# Mutating a helical minibinder against a DUF167 protein

The target is a DUF167 domain-containing protein from Sulfurimonas sp., and the sequence here may cover just one domain. Its site spans several strands and loops, mixing lysines with small polar and nonpolar side chains.

Target: MKAKNLKHLFYEWQGDILVLNILGTPAAKRDVVGKVKGNQLKVSVKAQPVAGRATDYMVAFLAKEFGIKISDFEVVYGRESIHKQLRIKAPKKLPKEIKYE

Starting binder, 79 residues: SKLSLKELKKLVKKAVKKYAEEDDEEIASDQADYIVDILKGLATGKGLKEAKKKFKNLKDEYGDDFYNALKEIYKLYVQ

Structure prediction before any mutation:
Amino acid sequence: MKAKNLKHLFYEWQGDILVLNILGTPAAKRDVVGKVKGNQLKVSVKAQPVAGRATDYMVAFLAKEFGIKISDFEVVYGRESIHKQLRIKAPKKLPKEIKYE
Amino acid sequence: SKLSLKELKKLVKKAVKKYAEEDDEEIASDQADYIVDILKGLATGKGLKEAKKKFKNLKDEYGDDFYNALKEIYKLYVQ
Repeated sequence: MKAKNLKHLFYEWQGDILVLNILGTPAAKRDVVGKVKGNQLKVSVKAQPVAGRATDYMVAFLAKEFGIKISDFEVVYGRESIHKQLRIKAPKKLPKEIKYE
Repeated sequence: SKLSLKELKKLVKKAVKKYAEEDDEEIASDQADYIVDILKGLATGKGLKEAKKKFKNLKDEYGDDFYNALKEIYKLYVQ
């Protein structure tokens, strides 16, 4: 089955799993869930981009923001890139830009 | 050096906007400051090991086009 034209949204629900496209900014001044840019949610973190450590830090930050455990996250791709995709199991809190489906 | 620090930051910020796809002026400026500090470390040798590691991490995180742009800016800075 070929992918649908879902590239216009930065997120998608697959059951209770939120699939989220992220544009990451490592070594930032603040940990922030930022604005939507195209098909990505901007997220900045203070952690340095060292062998995926910024991504691990970002997952910990987002776990707090979404009210769930780090173990509820999967990095689909981009552990060592600013362009990332995460799978997030049953988030309890969401940024206002994300609607439940 | 062919570039003042102010000119160096301006070029680095432009590269951040283009290759990191950063459209927020404050974030781009802050990222430029971080990268300028790396380039100064490379040029002066002050904290050279850390500067080299951080510079390589930029290649890994942002990709080759950004890294190559920064290398060209660095060449202008140290010449």

Every structure and outcome below is a computed prediction, with nothing measured in the lab. Each mutant is compared with the reference, meaning the best design so far, and mutations are always in the binder.

## Helix 2 and its neighbours

The first mutant combines Glu22 to Asn, Glu26 to Asp, Tyr34 to Ile and Asp60 to Glu. Loop residue Glu22 forms a salt bridge with target Lys42. In helix 2, Glu26 grazes target Arg30, while Tyr34 rests on target Ala27 and Gln48, hydrogen bonding to the latter. Asp60, in helix 3, brushes target Glu80.

This mutant scores below the reference and has no reliable placement. Losing a charge pair and an aromatic ring could both hurt.

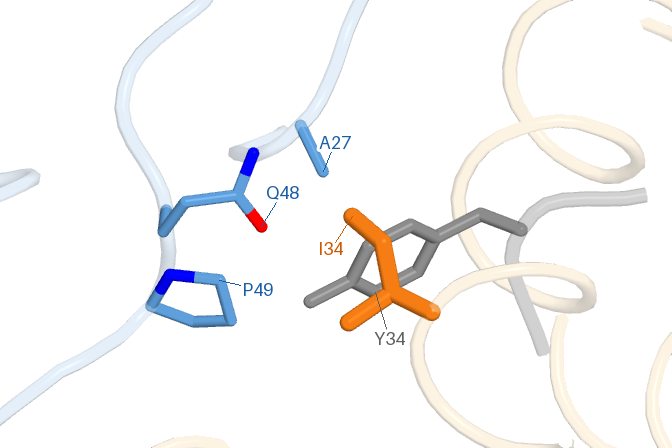
Tyr34 to Ile beside target Ala27, Gln48 and Pro49, with the old side chain gray, the new one orange and the target blue. In every panel, a dashed line is a polar contact in that particular model; the text counts only contacts that most of the models share.

Next come Ala20 to Val and Gln31 to Asn. Ala20, in helix 1, lightly touches target Leu23 and Ile82. Gln31, in helix 2, lies against target Thr25 and hydrogen bonds to the backbone of target Pro26.

The pair scores above the reference and replaces it. Val20 sits against Ile82, and Asn31 keeps only the backbone bond. Binder Ile27 settles onto target Thr25 and Ser44, and Glu22 bonds to Thr25, though Tyr34 loses its hydrogen bond and binder Asp23 and Glu61 also give up contacts. Better nonpolar packing may explain the gain.

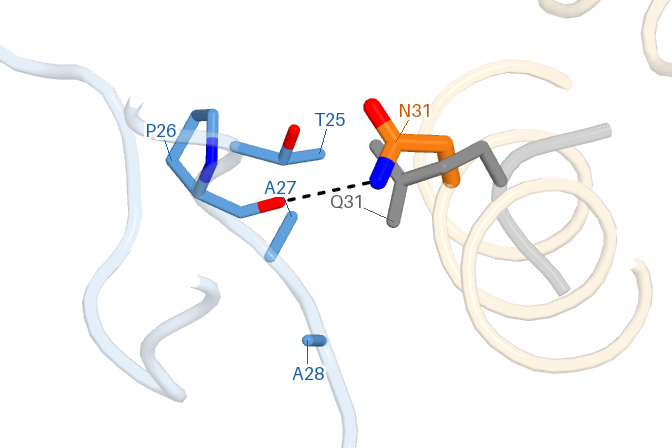
Gln31 to Asn near target Thr25, Pro26, Ala27 and Ala28.

Ile27 to Glu, on its own, puts a charge where helix 2 covers target Thr25 and Ser44. The result scores far below the reference, with no dependable binding mode. In this background, a carboxylate apparently cannot make up for the lost packing.

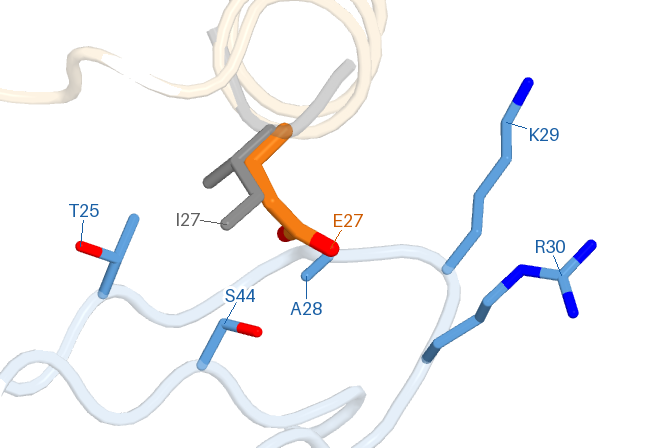
Ile27 to Glu, overlaid on the reference pose, near target Thr25, Lys29 and Ser44.

Another mutant carries Ile27 to Ser, Asp30 to Gln, Tyr34 to Ser and Glu61 to Asp. Besides Ile27's patch, this involves Asp30, which touches target Ala28 and holds target Lys29 by a salt bridge and a bond to its backbone. Tyr34 covers target Ala27, Gln48 and Pro49. Glu61, in helix 3, meets target Pro49, Glu80 and Ser81 and bonds backbone to backbone with target Ile82.

It lands far below the reference, and its position is uncertain. Two small serines and a neutralized acid probably strip away too much interface.

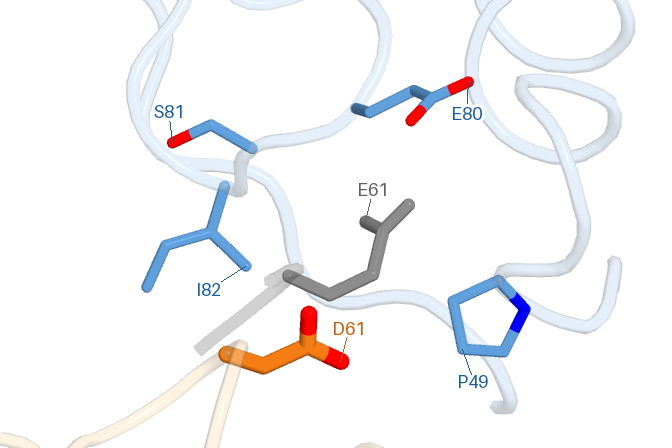
Glu61 to Asp among target Pro49, Glu80, Ser81 and Ile82.

Ile27 to Met, Asp30 to Glu, Asn31 to Asp and Asp33 to Glu all fall on helix 2. Ile27 covers target Thr25 and Ser44, both aspartates pair with target Lys29, and Asn31 bonds to the target's Pro26 backbone.

Conservative as they look, together they score far below the reference and yield no trustworthy complex. Longer acids may misalign the salt bridges, and Asp cannot donate a hydrogen bond to a backbone carbonyl as Asn can.

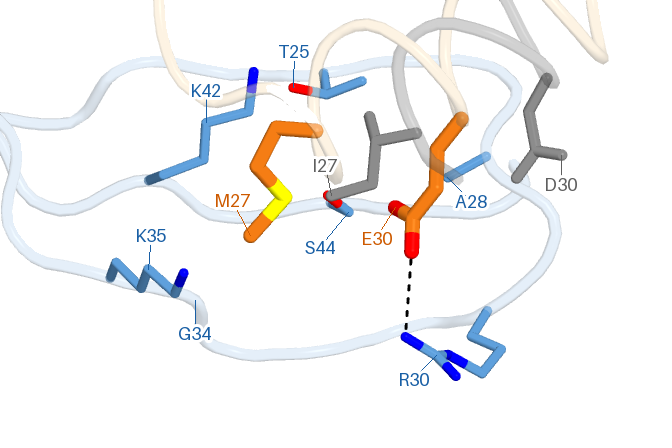
Asp30 to Glu and Ile27 to Met near target Thr25, Ala28, Lys42 and Ser44.

Asn31 to Arg changes only the residue bonded to the target's Pro26 backbone. The score drops far below the reference, and the binder finds no convincing placement. Arginine is likely too bulky here, and its charge is a poor match for the site's lysines.

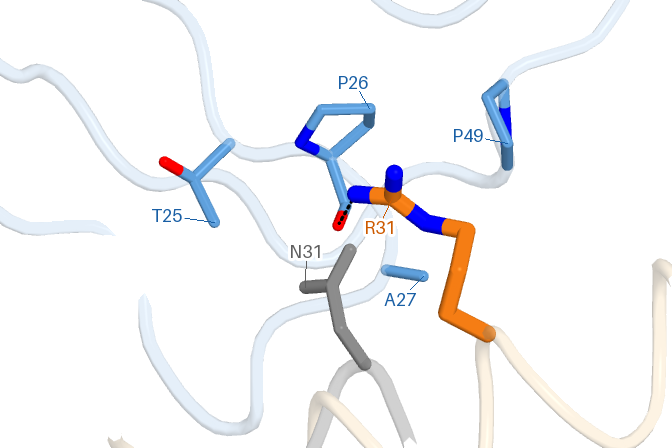
Asn31 to Arg beside target Thr25, Pro26, Ala27 and Pro49.

## Helix 3 and the target loops

Asn57 to Ser shortens a helix 3 side chain that just reaches target Pro49 and Val50. It scores above the reference and is carried forward. Serine makes the same faint contacts, so they do not explain the improvement.

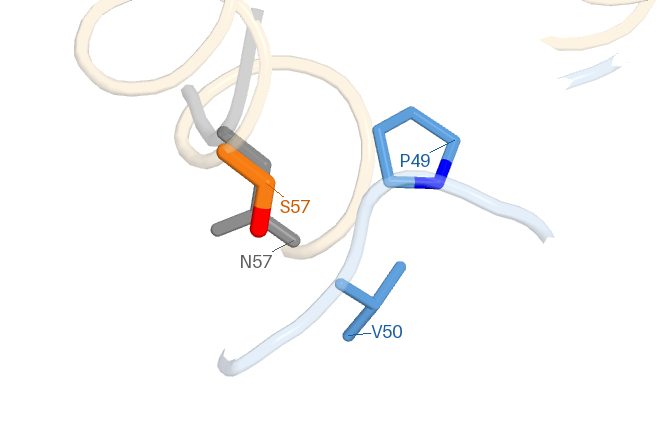
Asn57 to Ser next to target Pro49 and Val50.

The following mutant joins Ile27 to Glu, Asn31 to Gln, Asp60 to Asn and Glu61 to Ala. Ile27 still covers target Thr25 and Ser44, and Asn31 bonds to target Pro26. Asp60 sits near the like-charged target Glu80, while Glu61 presses on target Pro49 and Glu80 and shares a backbone bond with target Ile82.

This combination scores far above the reference and takes over. Asn60 hydrogen bonds to Glu80, and Ala61 makes backbone bonds with both Glu80 and Ile82. Glu27 and Gln31 lie against Thr25, with Glu27 also forming a salt bridge to target Lys42 and a hydrogen bond to Ser44. Binder Lys53 gains contact with target Val50, while binder Val20, Asp23 and Asp30 each lose some contact.

Removing two acids beside Glu80 plausibly relieves repulsion and lets helix 3 seat differently. No single mutation can take the credit, but Glu27 scored far below on its own, so its effect evidently depends on its companions.

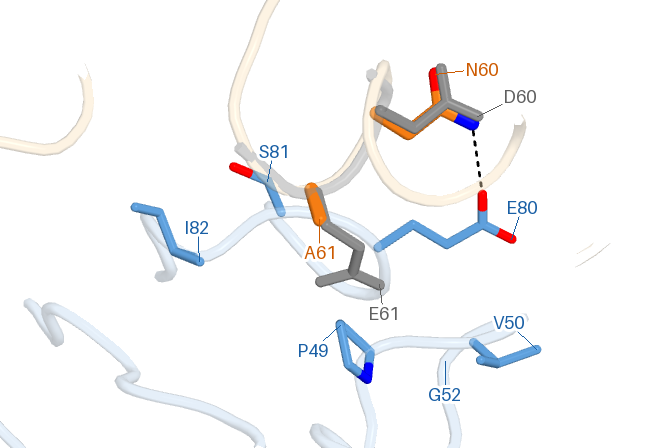
Glu61 to Ala and Asp60 to Asn near target Pro49, Glu80, Ser81 and Ile82.

## Position 27 and the binder's body

Glu27 to Ile now comes with Lys54 to Gln. Glu27 engages target Thr25, Lys42 and Ser44, while Lys54 in helix 3 skims target Gln48 and Val50. The mutant scores far below the reference. Ile27 retains only Thr25, and although Gln54 hydrogen bonds to Gln48, that seems too little to replace the glutamate's polar contacts.

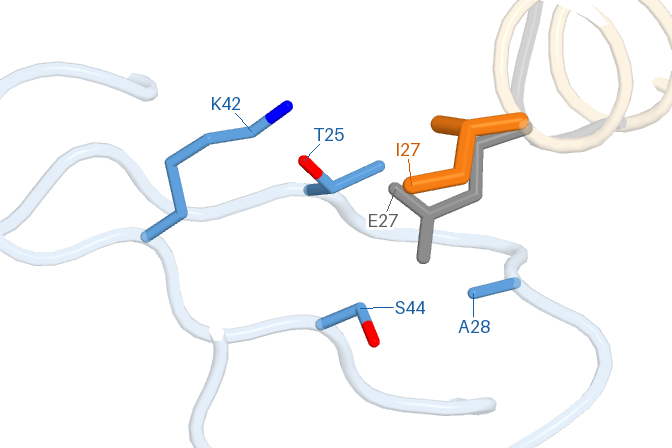
Glu27 to Ile near target Thr25, Ala28, Lys42 and Ser44.

Glu27 to Ile appears again, this time with Val12 to Leu and Lys18 to Glu in helix 1 and Lys40 to Val in helix 2. Of the four old residues, only Glu27 consistently touches the target.

The outcome is far below the reference. Ile27 again keeps just target Thr25, even though binder Asp23 picks up target Lys42 and Asp30 gains contacts with target Ala28 and the Lys29 backbone. Losing Glu27 is the common thread with the previous mutant, and so the likeliest cause.

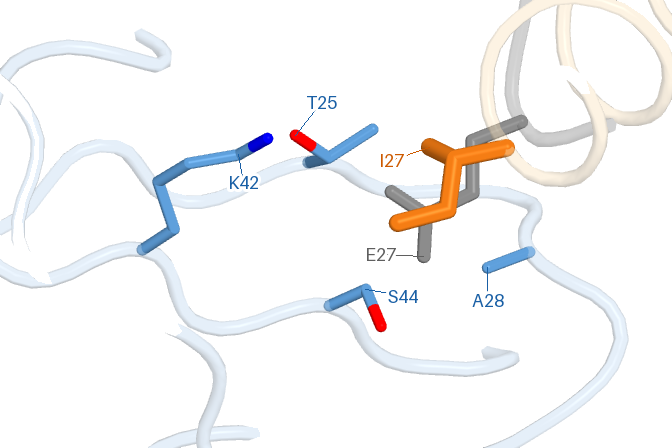
Glu27 to Ile with target Thr25, Ala28, Lys42 and Ser44 around it.

Lys14 to Tyr in helix 1, Ile38 to Val and Leu42 to Met in helix 2, and Asn68 to Asp in helix 4 change residues with no lasting target contact. The set scores above the reference and is kept. The new side chains stay off the target too, so any benefit is presumably indirect, perhaps through the binder's own fold.

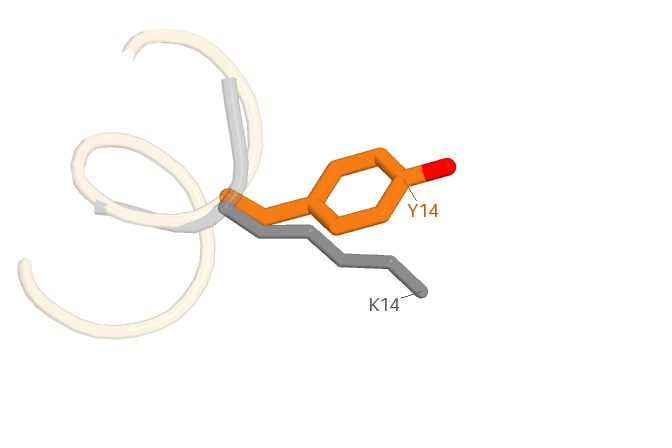
Lys14 to Tyr, with no target residue close enough to be drawn.

## Across the binding face

One mutant brings together Glu22 to Asp, Ser29 to Asp, Gln31 to Leu and Ser57 to Asp. Glu22 pairs with target Lys42 and Gln31 lies on target Thr25. Ser29 in helix 2 has no regular partner, and Ser57 brushes target Pro49, Val50 and Ala51.

It scores far below the reference, without a credible docked arrangement. Asp22 may fall short of the lysine, and Asp57 would bring charge to a nonpolar loop.

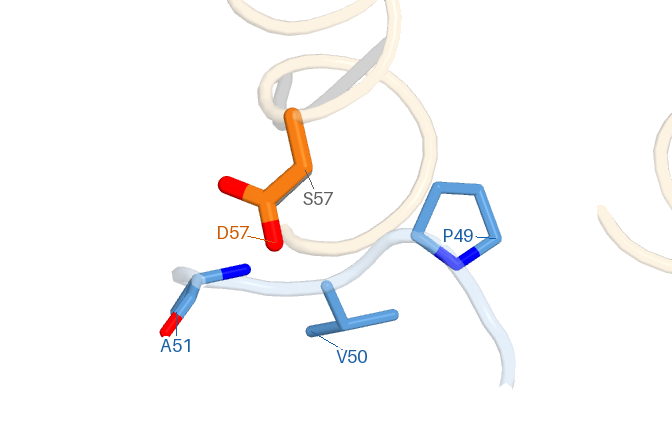
Ser57 to Asp, overlaid on the reference pose, near target Pro49, Val50 and Ala51.

Then come Glu27 to Gln, Asp30 to Gln, Tyr34 to His and Ala61 to Val. The acids pair with target Lys42 and Lys29 respectively, Tyr34 covers target Ala27, Gln48 and Pro49, and Ala61 bonds to the target backbone at Glu80 and Ile82.

The score falls far below the reference, and the binding mode is unresolved. Amides cannot form salt bridges, which offers one likely explanation.

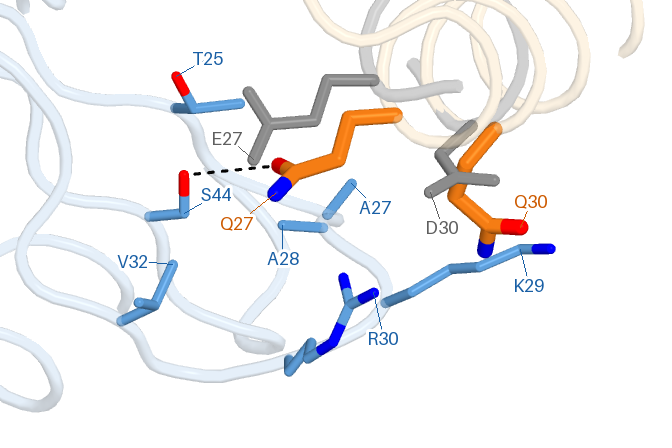
Glu27 to Gln and Asp30 to Gln near target Thr25, Lys29 and Ser44.

Lys18 to Glu, Glu21 to Gly, Glu27 to Ile and Ala61 to Val make up another mutant. Lys18 is off the interface, and loop residue Glu21 bonds through its backbone to target Lys37. Glu27 holds target Thr25, Lys42 and Ser44, and Ala61 holds target Glu80 and Ile82.

This one scores far below the reference. Gly21 preserves the backbone bond, while Ile27 keeps only Thr25, and Asp23 and Asp30 gain the same contacts as before. Val61 touches target Pro49 and keeps Ile82, but both its bond and Asn60's to Glu80 disappear. The branched side chain may push helix 3 away, adding to the loss of Glu27.

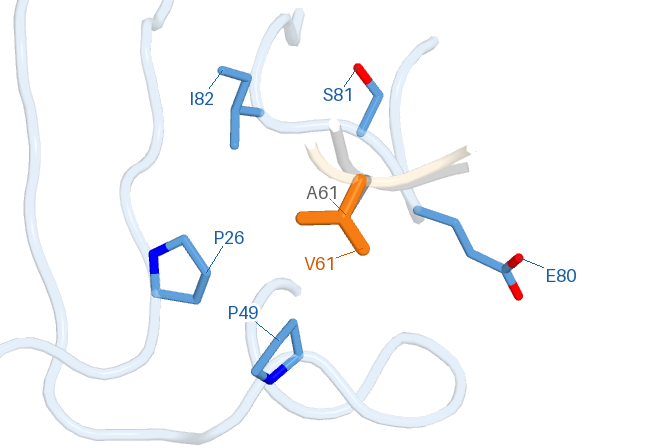
Ala61 to Val among target Pro26, Pro49, Glu80 and Ile82.

Asp30 to Asn accompanies three helix 3 mutations: Glu50 to Asn, Asn60 to Leu and Ala61 to Glu. Asp30 pairs with target Lys29, Glu50 grazes target Arg53, and Asn60 and Ala61 both bond to target Glu80, with Ala61 also reaching target Ile82.

Far below the reference is where this one scores, with no well-defined complex. Asn30 cannot keep the salt bridge, Leu60 has no side-chain hydrogen bond to offer, and Glu61 probably restores repulsion with Glu80.

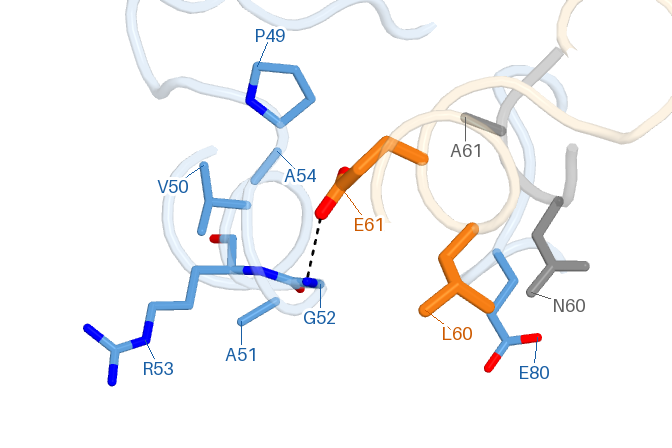
Ala61 to Glu and Asn60 to Leu near target Pro49, Arg53 and Glu80.

Asp23 to Ser, Glu27 to Lys, Asp30 to Met and Lys54 to Arg are also tried together. The three acids pair with target Lys37, Lys42 and Lys29 in that order, and Lys54 skims target Gln48 and Val50.

The mutant scores far below the reference and cannot be placed reliably. It removes acidic partners from those lysines and puts a positive charge near Lys42, which probably accounts for the drop.

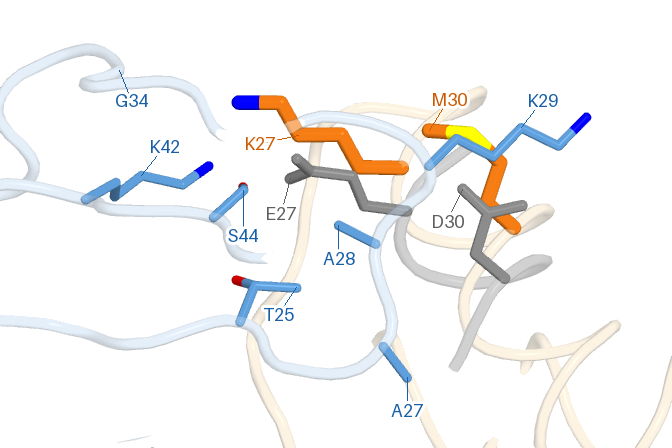
Glu27 to Lys and Asp30 to Met near target Thr25, Lys29, Lys42 and Ser44.

## The interface as a whole

The best design is the mutant that added Tyr14, Val38, Met42 and Asp68. It also inherits Val20, Glu27, Ser57, Asn60 and Ala61, with Gln restored at 31. It scores far above the start, and its interface is confidently predicted.

Final binder: SKLSLKELKKLVKYAVKKYVEEDDEEEASDQADYIVDVLKGMATGKGLKEAKKKFKSLKNAYGDDFYDALKEIYKLYVQ

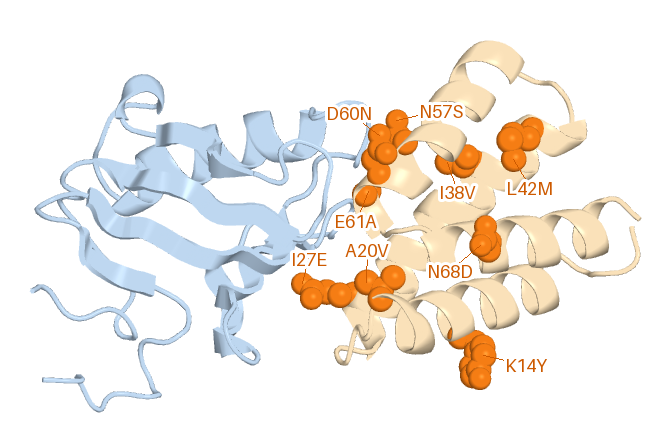
The final complex, with the target pale blue, the binder pale orange and side chains that differ from the start as orange spheres.

The predictions favor acids facing the target's lysines: Asp23 for Lys37, Glu22 and Glu27 for Lys42, and Asp30 for Lys29. Glu27 also bonds to target Ser44, but it is favored only in a background that includes Gln31, Asn60 and Ala61.

Packing comes from Gln31 on target Thr25, Tyr34 across target Ala27, Gln48 and Pro49, and Tyr62 on target Ile82. Beside target Glu80, the models prefer a neutral hydrogen bonder at binder position 60 and a small residue at 61 that lets the backbones meet. Serine is preferred to asparagine at 57.

Avoid arginine at binder position 31. Less certainly, since these changes came in groups, avoid removing the lysine-facing acids, shrinking Tyr34, enlarging Ala61 or placing acids next to the target's Glu80.